# Designing a nanobody against a RelE toxin

The target is the addiction module toxin RelE from Puniceicoccales.

Target sequence: MFTIYYDGEAETLIEELSAKARAEELNRDEKDLYRKIRKALQYLETNPRHPGLSSHEIDVLTEKYGVRIWESYLENKKAGARRMFWIYGPETKEITIVGIEKHPEPGRGFARVKLATKAIKRANDNQKRPKK

Starting nanobody, numbered sequentially along the chain: QVQLQESGGGLVQAGGSLRLSCAASGRIDYRYSMGWFRQAPGKEREFVAAVRGLLEMTYNADSVKGRFTISRDNAKNTVSLQMNSLKPEDTAVYYCAAARRTTYSPEDYDYWGQGTQVTVSS

The two are predicted to dock like this:
């Protein structure tokens, strides 16, 4: 089972949704996103290969950031399906969420994807160290 | 200054039930994971159950799955542990704990209660 961390704007989004959920202030779209994030994270921490996530590595982002970048879907694959981006690490049995799409955006690739880098930099540094 | 206060411990016969409660100060808010650990004499403190901060997903140790249920009441800022089908092996001091992240490691928890004794007789 993996310990899940959040970085950058993904962390900000999760904190915002959680505060609104506690205050009973989530609107209809926010309730849907909140539920889907919770379900996706439950799958991810137990089995990153769960079929419901449709997880796969994104080569262009992996090259750009220097660590393996994974994509999972928050909902069934369709036009505009929201994506979640994550890495293994920085430590063993850890997963860090480095991006979450807030809104459906049909027909886009990865050119405008901007990921949080704090955990990515730490994971890069760990790759330079000898393992025991 | 007490940040976490347990209640509900006691003596119960095997097969019985208890409900533990843990009241948290306002400093320990929805961003904290809250959970229960237990320690039997001569053993290390072990994870029992937790509620994840922010997203409120729950976790149970394998040894208590199906018997114990953790829940959180945000309005009262409390976490509870419903313990059913108790066994003598469940005898321990039960500690409430809080951390900014969910973990099974006691060393990662920032706040601890004083503990409440649970004794399960045969």
């Amino acid at each position: 089972m993996f310990t899940i961390y959040y970085d950058g704007e993904a962390e900000t989004l999760i904190e915002e949704l959680s505060a609104k959920a506690r205050a009973e202030e989530l609107n209809r779209d926010e309730k849907d996103l909140y539920r889907k994030i919770r379900k996706a994270l439950q799958y991810l921490e137990t089995n990153p290969r769960h079929p419901g996530l449709s997880s796969h590595e994104i080569d262009v982002l992996t090259e750009k950031y220097g660590v393996r970048i994974w994509e999972s879907y928050l909902e069934n694959k369709k036009a505009g399906a929201r994506r979640m981006f994550w890495i293994y690490g920085p430590e063993t049995k850890e997963i860090t969420i480095v991006g979450i799409e807030k809104h459906p955006e049909p027909g886009r690739g990865f050119a405008r994807v901007k990921l949080a880098t704090k955990a990515i930099k730490r994971a890069n540094d760990n790759q330079k160290r000898p393992k025991k | 200054q007490v940040q976490l206060q347990e209640s509900g411990g006691g003596l119960v016969q095997a097969g019985g039930s208890l409900r533990l409660s843990c009241a948290a100060s306002g400093r320990i808010d929805y961003r904290y994971s809250m959970g229960w650990f237990r320690q039997a004499p001569g053993k290390e403190r072990e994870f029992v159950a937790a509620v994840r901060g922010l997203l409120e997903m729950t976790y149970n140790a394998d040894s208590v799955k199906g018997r114990f249920t953790i829940s959180r009441d945000n309005a009262k800022n409390t976490v509870s542990l419903q313990m059913n089908s108790l066994k003598p092996e469940d005898t321990a001091v039960y500690y409430c704990a809080a951390a900014r992240r969910t973990t099974y490691s006691p060393e990662d928890y920032d706040y601890w209660g004083q503990g409440t004794q649970v004794t399960v007789s045969s």

Every structure here comes from a model, and every effect on binding is predicted from those modelled interfaces rather than measured.

## CDR2 and the target's helices

Consider L55Y. In the starting design, our first incumbent, CDR2's Leu55 rests against the target's Ile14, Tyr34 and Arg38, with a backbone hydrogen bond to Arg38. The substitution lowers predicted affinity. The mutant cannot be placed reliably on the target, so there are no new contacts to read, but a rigid ring may be too bulky for this spot between helices.

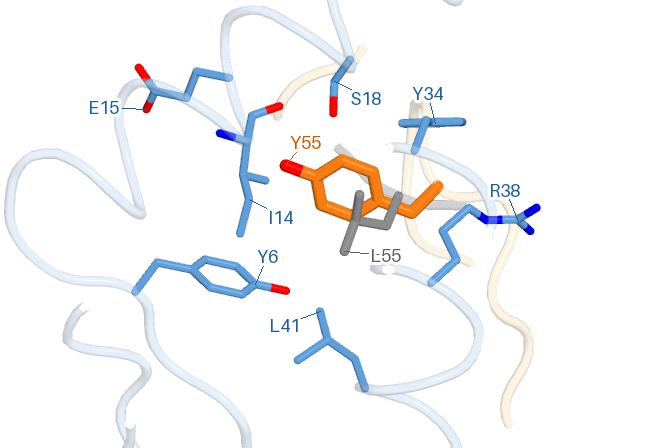
L55Y laid onto the earlier pose, with the old side chain in gray, the new one in orange and target residues, including Ile14, Tyr34 and Arg38, in blue. Here and below, any dashes link polar atoms that lie close in one sampled model; the discussion ignores those that don't recur across predictions.

L55I gives the same leucine an isomer's shape, and is likely beneficial for binding. Ile55 keeps all three target neighbours and adds Leu41, while its backbone now bonds to the target's Ser18. Elsewhere, the binder's Glu56 gains a backbone hydrogen bond to target Tyr34, Arg101 picks up target Thr3 and Glu94, and Arg52 loses its bond to target Tyr6. Branching nearer the backbone seems to fit this hydrophobic patch better. L55I becomes the incumbent.

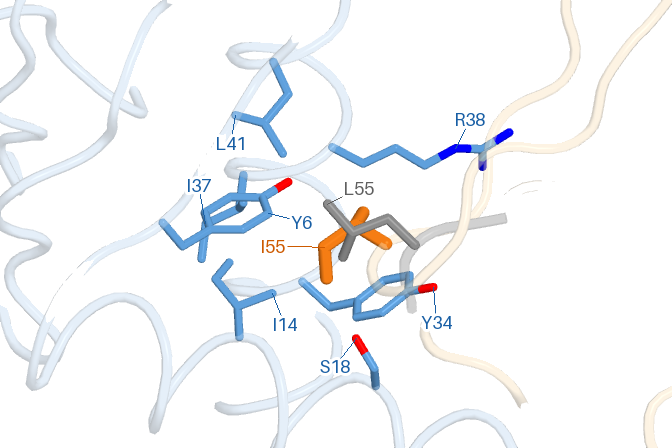
L55I among the target's Ile14, Tyr34, Ile37, Arg38 and Leu41.

## CDR3 and the target's N-terminal strand

Next under evaluation is R101S with Y104M. The binder's Arg101 lies against target Thr3 and Tyr5, hydrogen-bonds to Tyr5 and forms a salt bridge with Glu94, while Tyr104 touches target Met1. The mutant is predicted to bind about as tightly as the incumbent, which stays. Ser101 keeps only Thr3, Met104 just grazes Met1, and CDR2 loses some contact with target Ser18. Apparently these interactions contribute little on balance.

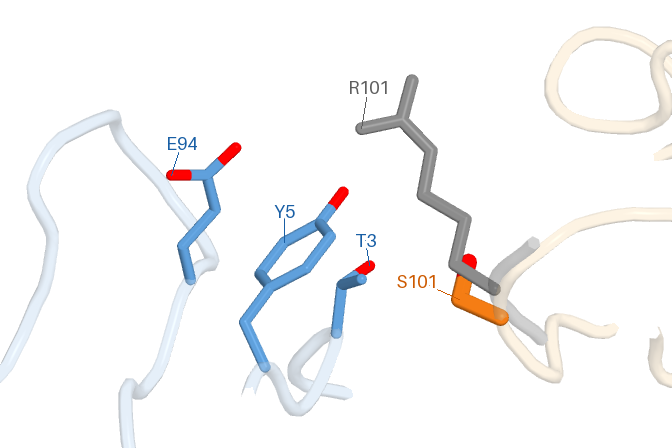
The R101S substitution of this pair, with the target's Thr3, Tyr5 and Glu94.

Consider R101S alone, replacing the arginine that reaches target Thr3, Tyr5 and Glu94. Predicted affinity is essentially unchanged, and the incumbent stays. Ser101 touches only Tyr5, and the Ile55 backbone loses its bond to target Ser18. Surface salt bridges often gain little, because both charges must shed water to pair up, and that may be the case here.

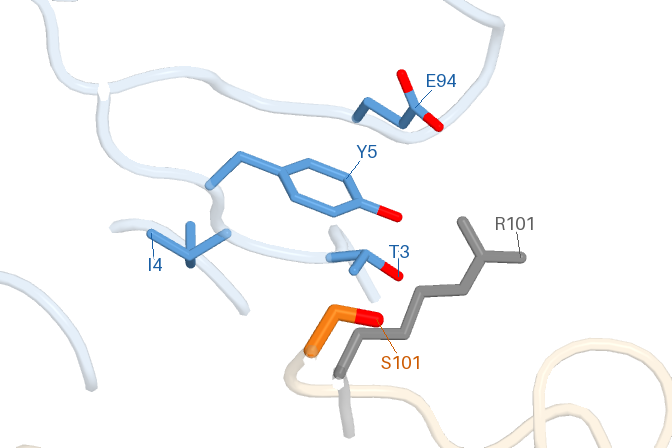
R101S beside the target's Thr3, Ile4, Tyr5 and Glu94.

Pairing R101S with A99V also changes a CDR3 alanine that has no lasting contact with the target. The pair is likely detrimental to binding. Neither Val99 nor Ser101 holds a steady contact. Since R101S alone is neutral, suspicion falls on the valine, whose extra bulk may alter how the loop sits.

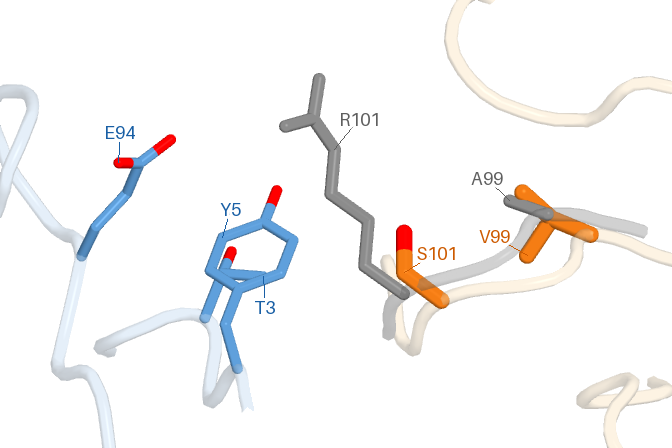
R101S and A99V, with the target's Thr3, Tyr5 and Glu94.

## Hydrophobic contacts in CDR2 and CDR3

The next mutant is I55F, at the isoleucine that meets target Ile14, Tyr34, Arg38 and Leu41. It is predicted to be a much looser binder than the incumbent, and no dependable binding geometry emerges. Phenylalanine lacks tyrosine's hydroxyl, so the problem the two share is probably the ring itself.

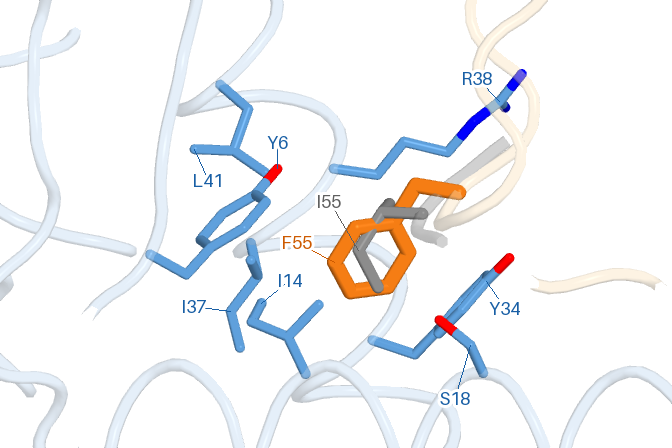
I55F with the target's Ile14, Tyr34, Ile37, Arg38 and Leu41.

Consider Y104M by itself, at the tyrosine that leans on target Met1. Modelled affinity is about level with the incumbent's, so the substitution is not kept. Met104 also contacts Met1, though the binder's Met57 loses touch with target Arg38. This contact seems not to need an aromatic ring.

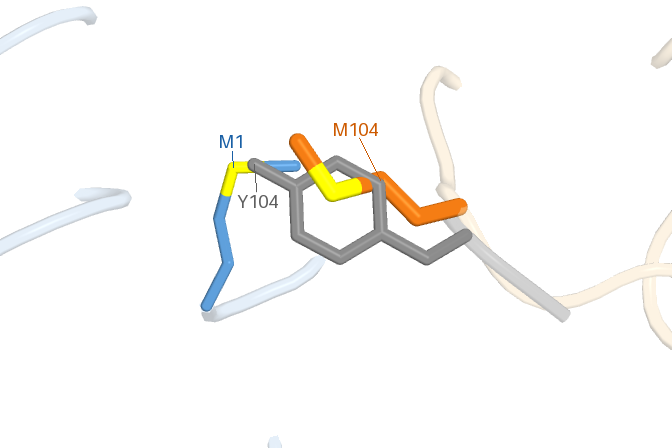
Y104M next to the target's Met1.

## CDR1 and CDR3

S33M with R101S changes a CDR1 serine that has no steady target contact, along with the arginine that reaches target Thr3, Tyr5 and Glu94. The combination is likely to be highly beneficial for binding, and it becomes the incumbent.

Met33 makes no steady contact either, and Ser101 only brushes Thr3, but the whole nanobody shifts. Its Tyr30 leaves the target's Ser18 and Arg22 for Tyr6, and its Arg31 settles against target Tyr5. Its Arg52 trades a salt bridge with target Glu45 for a hydrogen bond to the backbone of Ile4. Because R101S alone is neutral, Met33 appears to make the difference, at least alongside Ser101. It may reshape the loops from within, though the contacts do not show how.

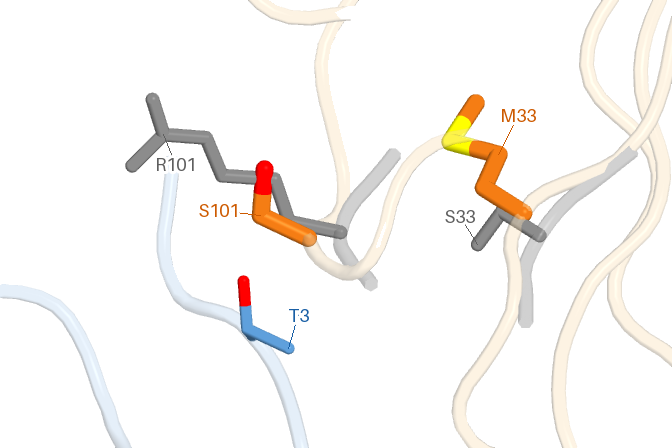
R101S and S33M with the target's Thr3, the old binder laid onto the new pose.

## CDR2 and CDR3 across helix and strand

Now L54V is evaluated. The binder's Leu54 sits against target Tyr6, Ile14 and Glu15, with a backbone hydrogen bond to Ser18. The mutant is a looser binder in the prediction. Val54 retains all these partners, but neighbouring Ile55 loses target Leu41. The shorter side chain may fill the space less well and unsettle the loop's tip.

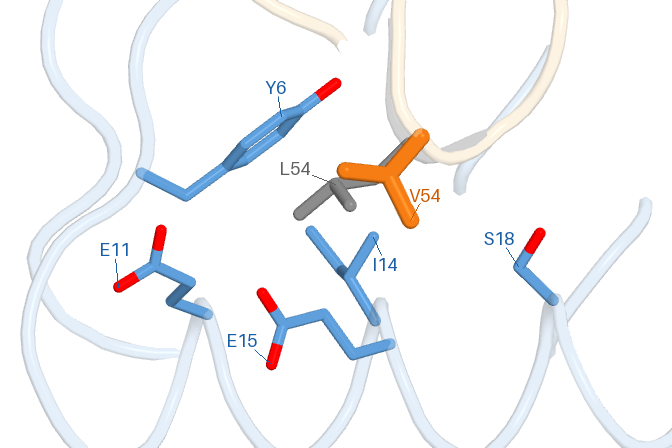
L54V with the target's Tyr6, Ile14, Glu15 and Ser18.

Consider I55P together with T102N. In the incumbent, Ile55 contacts target Ile14, Tyr34, Ile37, Arg38 and Leu41, while Thr102 touches Met1 and makes a backbone hydrogen bond to Thr3. Predicted affinity drops sharply.

Pro55 loses Ile14 and Ile37, while Asn102 adds hydrogen bonds to target Glu45 and the Phe2 backbone. The binder's Arg52 regains its salt bridge, Leu54 moves its backbone bond from target Ser18 to Tyr6, and Arg100 loses its backbone bond to target Tyr5. Thinner hydrophobic packing could be to blame, but this mutant cannot separate the two substitutions.

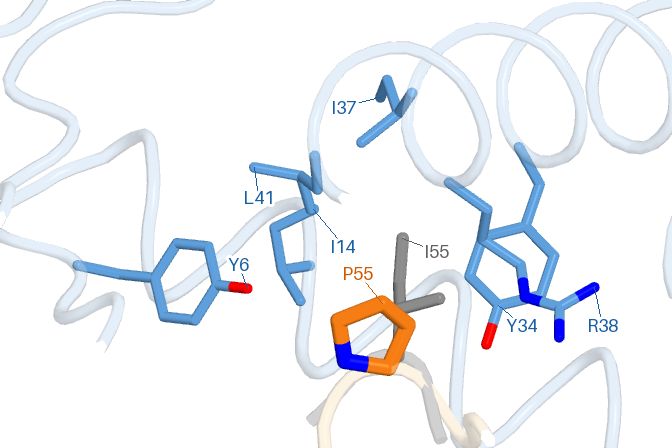
The I55P substitution of this pair, with the target's Ile14, Tyr34, Ile37, Arg38 and Leu41.

## The three loops around target Tyr5 and Tyr6

Y30M replaces the CDR1 tyrosine that lies against target Tyr5 and Tyr6 and hydrogen-bonds to the Tyr6 backbone. It is likely very detrimental to binding. Met30 lands on the target's helix instead, at Glu15, Ser18, Ala19 and Arg22, and the nanobody slides toward its earlier pose. The binder's Arg31 and Arg52 lose their contacts with the strand. Tyrosine's combination of ring and hydroxyl probably helps anchor the newer pose.

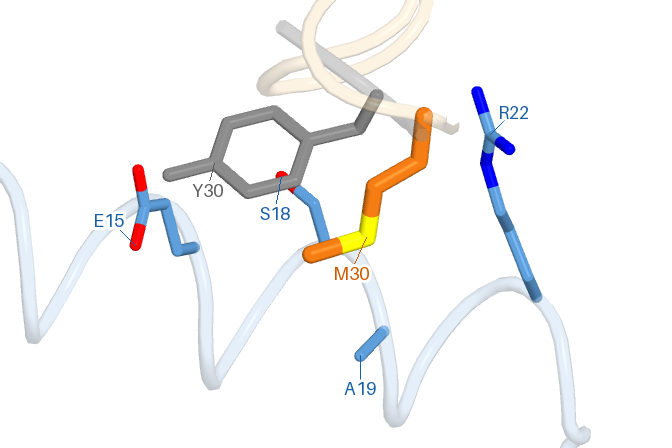
Y30M with the target's Glu15, Ser18, Ala19 and Arg22, the old binder laid onto the new pose.

With L54Y, the residue under test is the leucine tucked against target Tyr6, Ile14 and Glu15. The mutant is expected to bind far more loosely than the incumbent. Its position on the target is too uncertain to interpret, but a site that suits leucine may have no room for a ring.

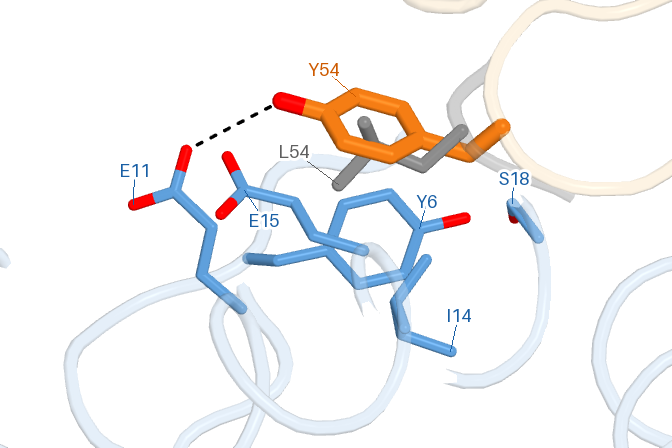
L54Y with the target's Tyr6, Glu11, Ile14, Glu15 and Ser18.

Consider S101D, at a serine that makes only glancing contact with target Thr3. Computed affinity is greatly lowered. Asp101 puts a negative charge near the target's Glu94, while the binder's Tyr30 and Leu54 lose packing against target Tyr6, and Arg31 loses Tyr5. Repulsion plausibly loosens the hold on the strand. A position can contribute little and still be sensitive to charge.

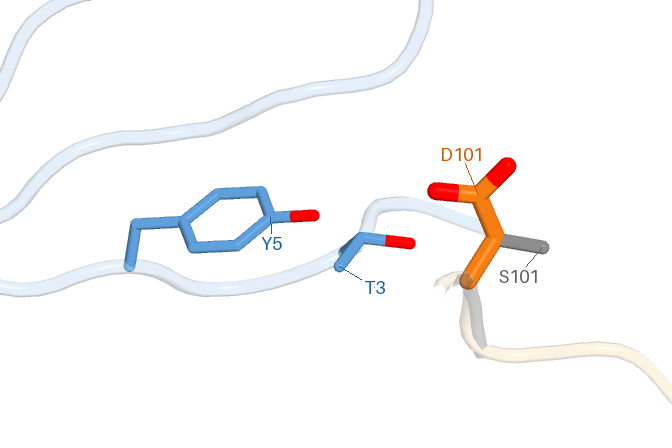
S101D beside the target's Thr3 and Tyr5.

L54R puts a positive charge where leucine meets target Tyr6, Ile14 and Glu15. It is likely to harm binding severely, and the model offers no trustworthy placement. Target Glu11 and Glu15 might look like inviting partners for arginine, but the results for valine, tyrosine and arginine together suggest a need for a nonpolar side chain of leucine's size.

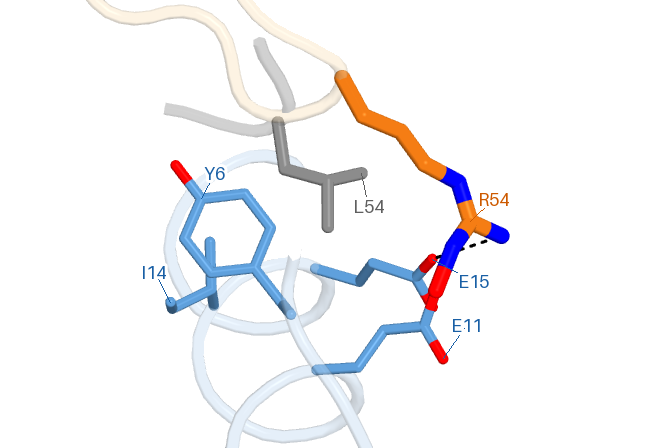
L54R with the target's Tyr6, Glu11, Ile14 and Glu15.

Next comes Y30W with S101R, changing the tyrosine on target Tyr5 and Tyr6 and the serine that skims Thr3. This mutant is predicted to be a far looser binder than the incumbent. Arg101 recovers its contacts with target Thr3 and Tyr5, but Trp30 lies on the helix at Ser18, Ala19 and Arg22. The pose shifts much as it does with Y30M, again costing Arg31 and Arg52 their strand contacts. That resemblance points to the loss of Tyr30, although the arginine may share responsibility.

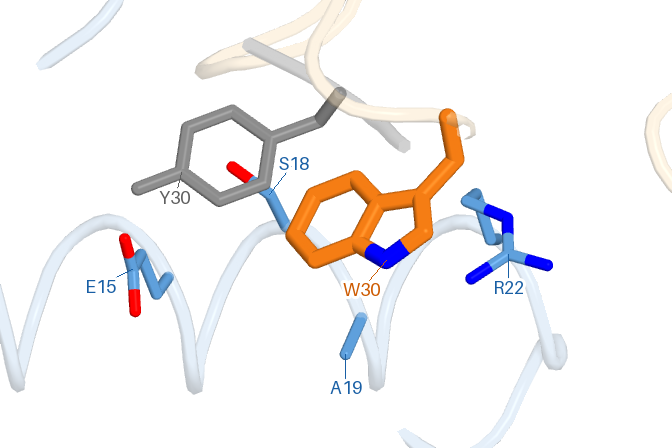
The Y30W substitution of this pair, with the target's Glu15, Ser18, Ala19 and Arg22, the old binder laid onto the new pose.

Consider T102N alone, at the threonine that touches target Met1 and bonds through its backbone to Thr3. Predicted affinity falls steeply. Asn102 keeps both interactions, packs against Thr3 and adds hydrogen bonds to target Glu45 and the Phe2 backbone, so the contacts do not explain the result. This substitution could account for the earlier loss with I55P, leaving proline's own effect unknown.

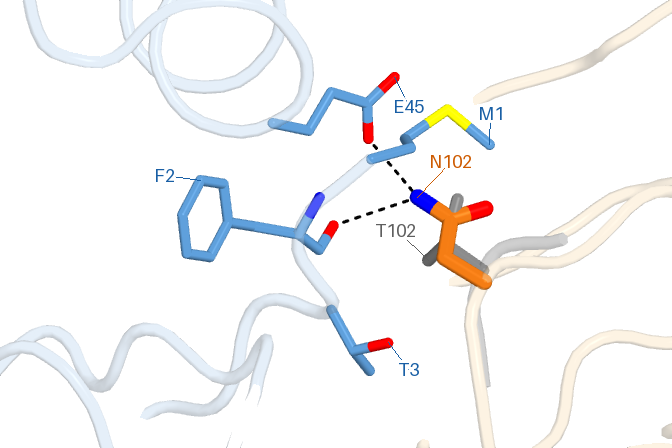
T102N with the target's Met1, Phe2, Thr3 and Glu45.

## What this target wants from a binder

The best design carries S33M, L55I and R101S. It is predicted to bind far better than the starting nanobody, with moderate confidence in the modelled interface.

Final sequence: QVQLQESGGGLVQAGGSLRLSCAASGRIDYRYMMGWFRQAPGKEREFVAAVRGLIEMTYNADSVKGRFTISRDNAKNTVSLQMNSLKPEDTAVYYCAAARSTTYSPEDYDYWGQGTQVTVSS

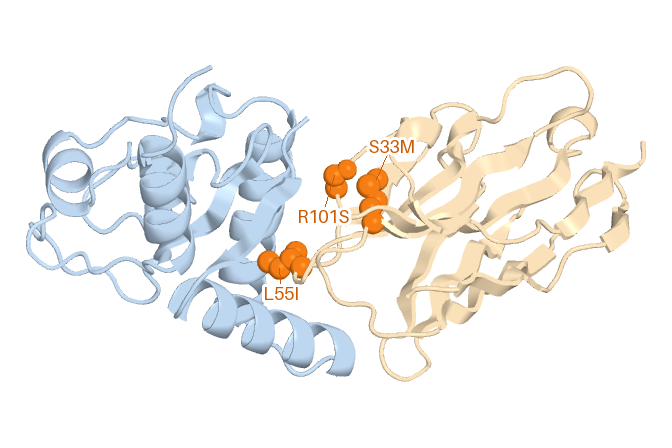
The final complex, with the target in pale blue, the binder in pale orange and the side chains that differ from the start as orange spheres.

On the target's helices, the predictions favor closely fitted aliphatic side chains: leucine at binder position 54, against Ile14, Glu15 and the adjoining Tyr6, and isoleucine at 55, against Ile14, Tyr34, Ile37, Arg38 and Leu41. They disfavor aromatic rings at both positions, and valine or arginine at 54. Nearby, the binder's Met57 and Tyr59 meet target Gln42 and Glu45, though neither was varied.

Along the target's N-terminal strand, the predictions favor Tyr30 on target Tyr5 and Tyr6, in a pose where the binder's Arg31, Arg52, Arg100 and Thr102 also engage the strand. That pose appears with Met33 and Ser101 together, even though neither makes much contact. Position 104 accepted tyrosine or methionine in the earlier pose.

The modelled results argue for keeping threonine over asparagine at 102, probably alanine over valine at 99, and negative charge away from 101, near target Glu94. Overall, they favor good fit and retention of the pose over extra salt bridges or hydrogen bonds.